A site built mostly from phenylalanine, leucine and isoleucine offers a binder few polar groups to pair with, and poses the problem of recognizing an oily surface specifically. Here the target is a cell division inhibitor from Pseudomonadota, and the site spans a loop, an adjoining strand and a helical stretch.

Target sequence: MPVLEKTTLIKGRSCAEVFDFCLEGANFPKIFPEPVTPLGKIDIADLRIEQGREFRFRHWMFGFIPANWTVRIREVKDSQHFIDEMVKGPLSAFRHEHLVKAAEGGTLYTDRVTYRAIGGALLERLFVNAYMNRIFEARHRNMQQLLDVVA

The starting design, a 71-residue helical minibinder: MNEMDKIAEQFKDKLPPAILDIYPQFFKFIAGYPKKHAIRFFSILYDMFKDLDKDIADLSQAVANYYKNLN

Binder helices 2 and 3 cover target F62, F64 and I65 in the loop and strand, along with helical target residues from L123 to R134. All structures and effects on binding are computed, not measured, and may be mistaken. Each variant edits the working design, the best binder up to that point.

## Variant 1: F41I

F41I is predicted to impair binding severely. In helix 3, F41 lies against target F62, F64 and I65, whereas the isoleucine variant cannot be placed reliably on the target. A shorter, branched side chain probably cannot span this cluster as the ring does.

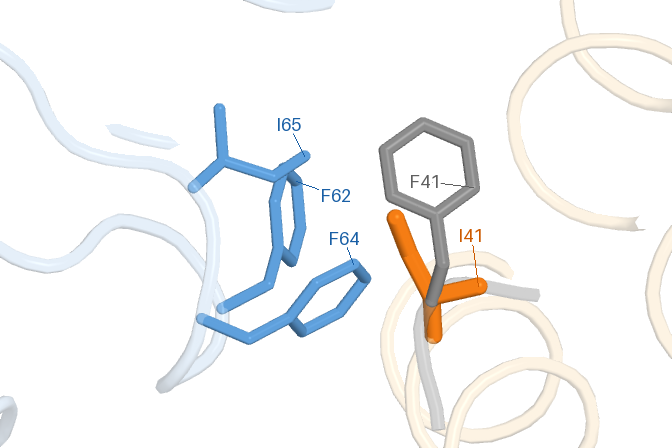
F41I beside target F62, F64 and I65, with the old side chain gray, the new one orange and target residues blue. Each close-up shows one of several predicted models, with close polar atoms joined by dashes; the description keeps to bonds found in a majority of the models.

## Variant 2: A18L, F29I, M48G

Together, A18L, F29I and M48G bring a large predicted loss. Originally A18 grazes target L122, F29 meets target I65, and M48 rests on target A130, Y131 and R134. No dependable complex emerges afterward. Glycine may leave a cavity and loosen helix 3, though its effect is not isolated.

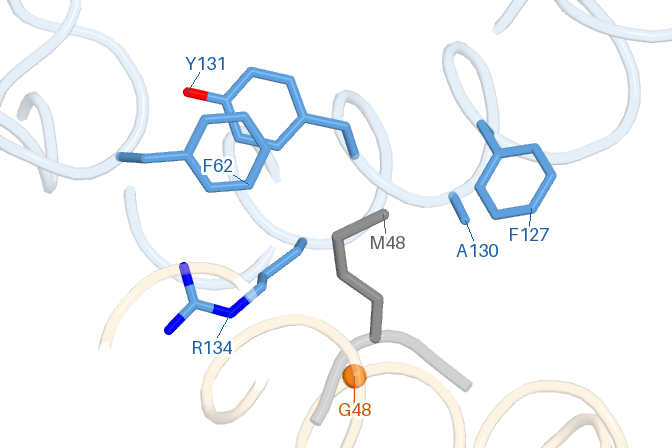
M48G overlaid on the earlier pose, near target A130, Y131 and R134.

## Variant 3: Y33T, H37W, M48F

A large predicted loss follows Y33T, H37W and M48F. Loop residue Y33 and helix 3 residue H37 both touch target F64 beforehand; afterward the binder's placement is uncertain. Threonine may uncover that ring, or the bulkier replacements at 37 and 48 may crowd the interface.

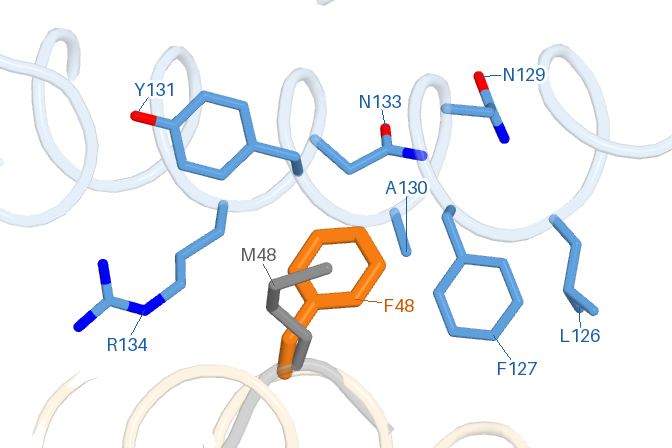
M48F overlaid on the earlier pose, near target F127, A130, Y131 and R134.

## Variant 4: D47I, I56V

D47I with I56V is predicted to impair binding greatly. D47 in helix 3 forms a salt bridge with target R134, while I56 in helix 4 only brushes target L126 and F127. The variant has no convincing bound arrangement. Losing the charge pair is a plausible cause, but the valine could contribute.

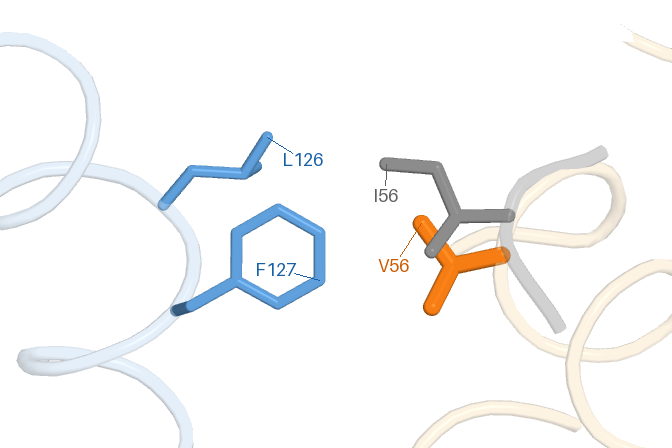
I56V overlaid on the earlier pose, beside target L126 and F127.

## Variant 5: P17K, G32K

P17K and G32K are predicted to improve binding, and both enter the working design. Neither helix 2 position contacts the target consistently, before or after, so contacts do not explain the gain. Lysine generally suits a helix better than proline or glycine and may steady this one.

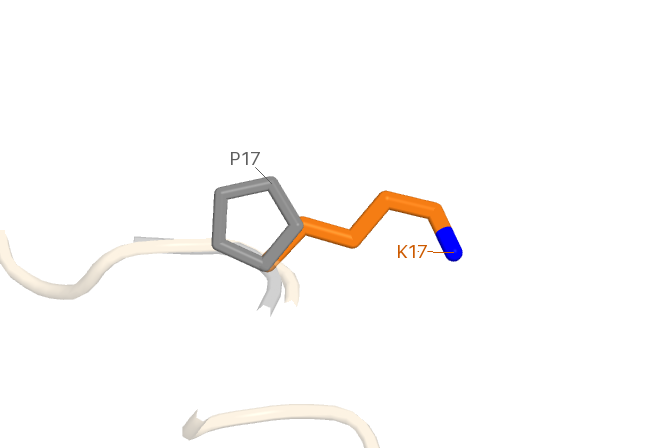
P17K, with no target residue close enough to draw.

## Variant 6: Y23F, L52K, D55N

Y23F, L52K and D55N give a predicted gain and are all carried forward. Position 23 in helix 2 sheds its hydroxyl but stays against target F127, a suitably nonpolar partner. Loop position 52, which skims target A130, now also skims target N133. Position 55 in helix 4 makes no lasting contact, and binder L45 leaves target F127. No single edit can take the credit.

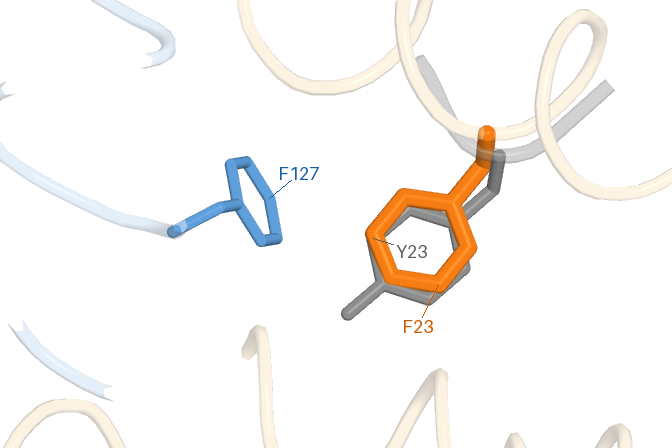
Y23F beside target F127.

## Variant 7: I30L

I30L is predicted to impair binding sharply. Either side chain reaches target F64, but with leucine, binder I22, F23 and F26 all lose target F127. Moving the side-chain branch may shift helix 2 enough to disturb packing a few turns away.

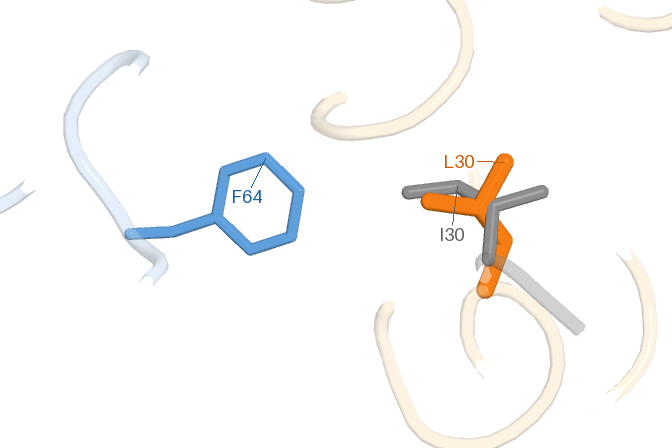
I30L beside target F64.

## Variant 8: A8L

A8L yields a predicted gain and joins the working design. This helix 1 position has no persistent target contact with either residue. Leucine might stabilize the binder's own fold, but the interface offers no explanation.

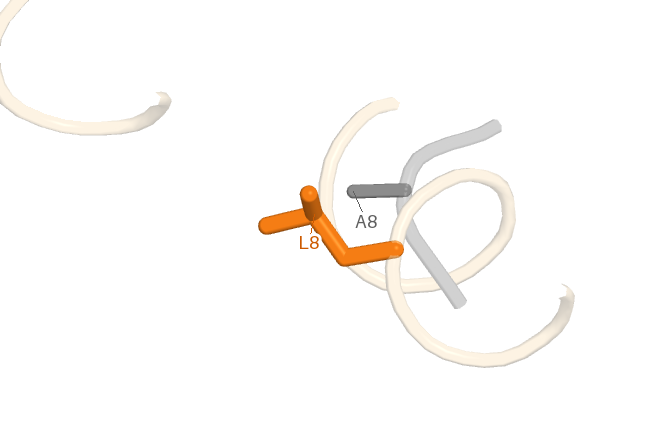
A8L, with no target residue near enough to show.

## Variant 9: I19M, R40M, M48V

Combining I19M, R40M and M48V produces a large predicted loss, and the binder sits differently. Position 19 in helix 2 gives up target L122 and L126. In helix 3, M40 lacks the hydrogen bond from R40 to the target F62 backbone and lies against target P33, F62, Y131 and R134. Position 48 moves from target A130, Y131 and R134 to L126 and F127. The original residues may jointly set the binder's orientation.

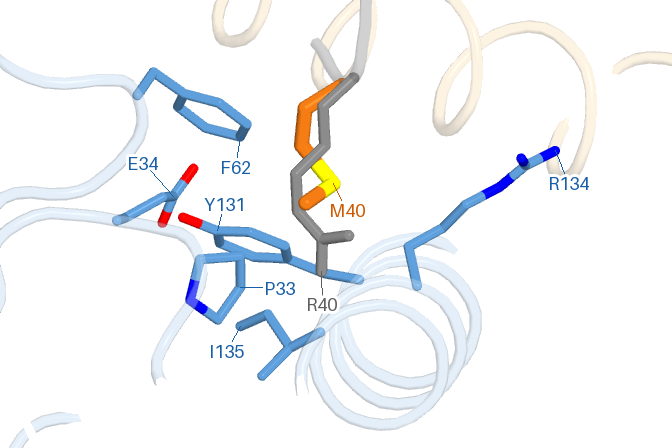
R40M with the old binder overlaid on the new pose, near target P33, F62, Y131 and R134.

## Variant 10: F26M, I30A

F26M plus I30A is predicted to impair binding heavily. F26 bridges target L123 and F127, but methionine keeps only F127. Alanine at 30 no longer holds target F64, and binder I22 loses target L122. Helix 2 appears to need more bulk along this face.

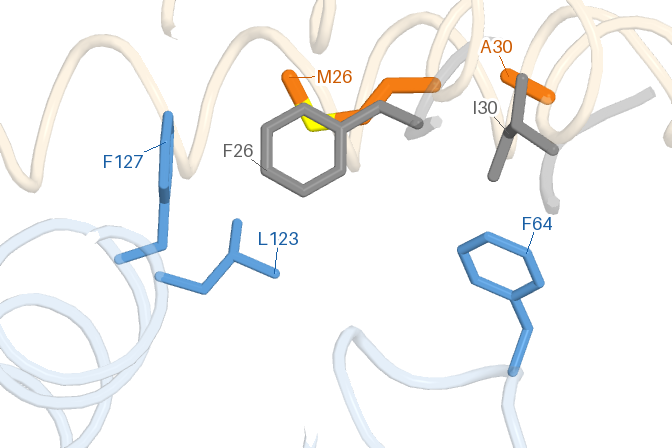
F26M and I30A with target F64, L123 and F127.

## Variant 11: Y33R, F49W, I56K

For Y33R, F49W and I56K, the predicted loss is large. In the working design, Y33 meets target F64, F49 in helix 3 covers target L126, F127 and A130, and I56 now rests on target L126 and F127. The variant gives no trustworthy pose. Two added charges and a larger ring probably fit these nonpolar surfaces poorly.

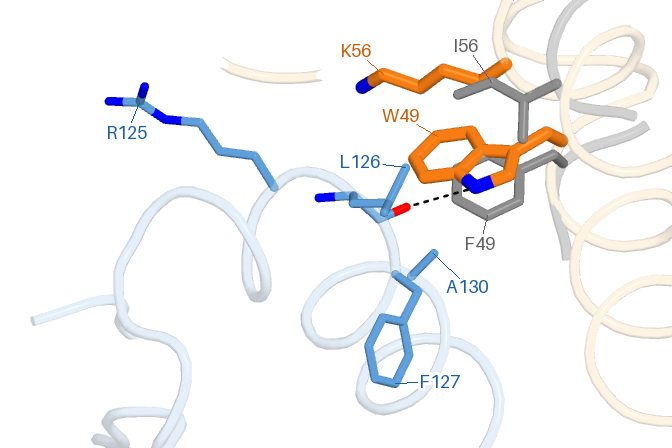
F49W and I56K near target R125, L126, F127 and A130.

## Variant 12: F23M, H37W

F23M and H37W are predicted to impair binding strongly. They replace rings that touch target F127 and F64, respectively, and leave the binding mode unresolved. Both variants containing H37W fare badly, hinting that tryptophan is too large here, but it is never tested alone.

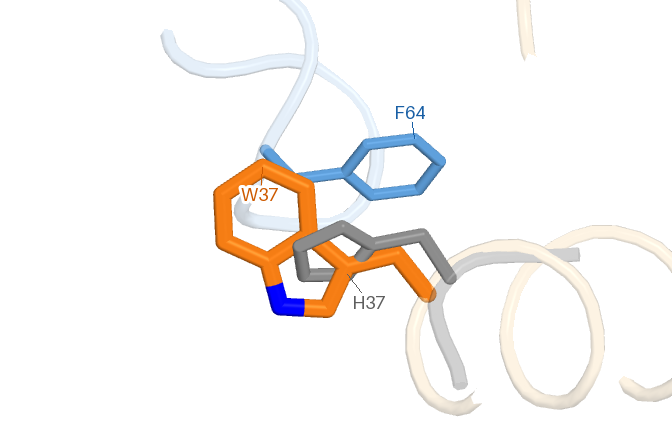
H37W beside target F64.

## Variant 13: F26Q, V63I

F26Q with V63I leads to a large predicted loss. Position 26 relinquishes target L123 and F127, binder I22 loses target L122, and binder F23 loses target F127. Position 63 in helix 4 has no stable target contact either way, so polar glutamine on a hydrophobic face is the likelier cause.

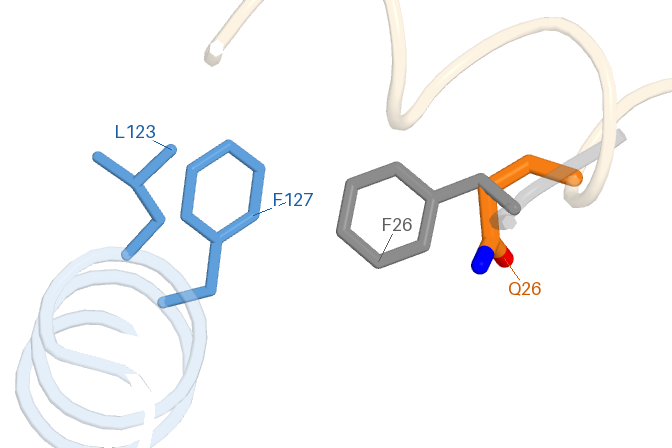
F26Q beside target L123 and F127.

## Variant 14: F41P

F41P is predicted to impair binding drastically. The ring that meets target F62 and F64 is removed, and no reliable complex is found. Proline may distort helix 3, although the isoleucine result suggests that losing the ring is costly in itself.

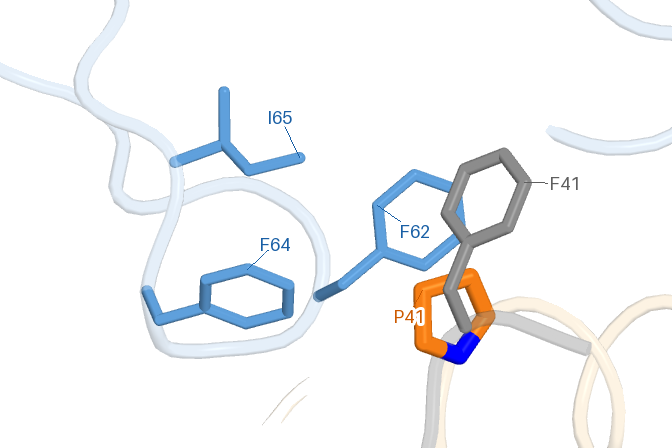
F41P near target F62, F64 and I65.

## Variant 15: I19F, F41M

The pair I19F and F41M incurs a large predicted loss. M41 retains target F62 and F64 and adds I65, while binder L45 gains target F62 and F127. However, position 19 trades target L122 and L126 for a glancing touch on L123, binder I22 loses target L122 and F127, and binder F23 loses F127 too. The disruption along helix 2 seems to outweigh the new contacts.

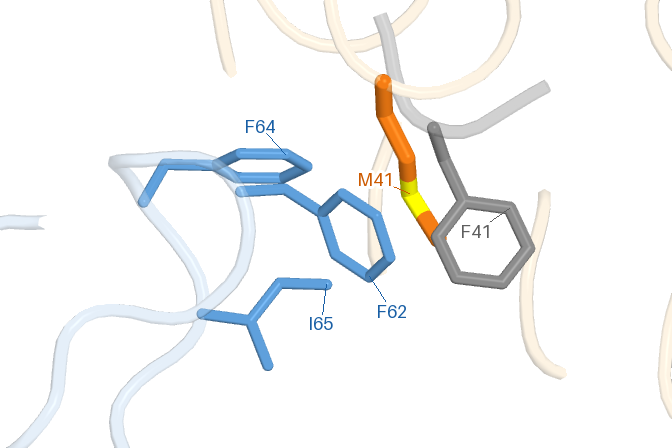
F41M near target F62, F64 and I65.

## Variant 16: I56F

I56F is predicted to impair binding severely. Isoleucine sits against target L126 and F127, but phenylalanine maintains neither contact. Binder I19 also loses target L122 and L126, and binder I22 loses L122. The larger ring may pry this end of the interface apart.

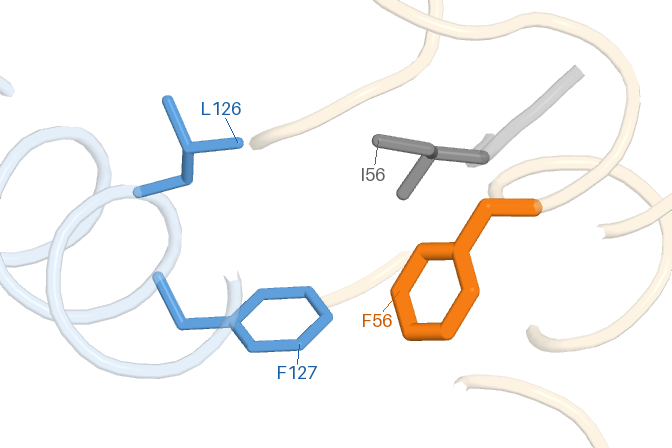
I56F beside target L126 and F127.

## The final design and what the target favors

The best design is variant 8, which carries A8L, P17K, Y23F, G32K, L52K and D55N. It shows a large predicted gain over the start, with a confidently modelled interface.

Final sequence: MNEMDKILEQFKDKLPKAILDIFPQFFKFIAKYPKKHAIRFFSILYDMFKDKDKNIADLSQAVANYYKNLN

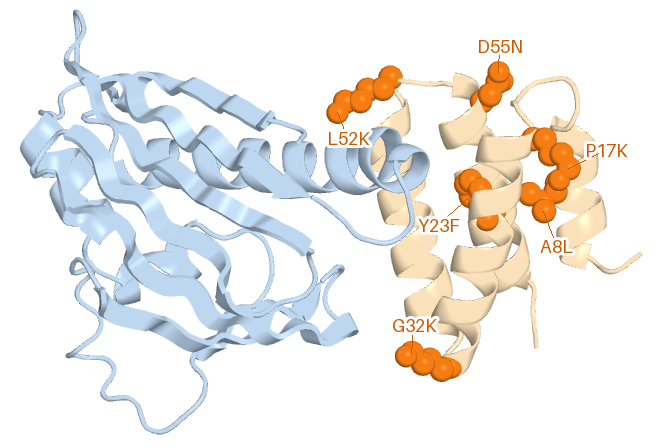
The final complex, with the target pale blue, the binder pale orange and side chains that differ from the start as orange spheres.

The predictions favor a closely fitted hydrophobic face. Binder F23, F26 and F49 gather around target F127, while I19, I22 and I56 supply aliphatic packing across target L122, L126 and F127. Binder I30, Y33, H37 and F41 surround target F64, and binder F29 covers target I65. Binder I44 and M48 add nonpolar contact with target R134. Two polar links complete the interface: binder R40 to the target F62 backbone, and binder D47 to target R134.

Single edits most directly support a ring at 41 and isoleucine at 30 and 56; the other interface preferences rest on combined edits or contacts alone. The predictions disfavor shrinking, enlarging or rebranching the packed side chains, adding polar groups among them, and removing the polar links. Apart from Y23F, the favored edits lie at the rim or away from the target, where they may support the fold that presents this face.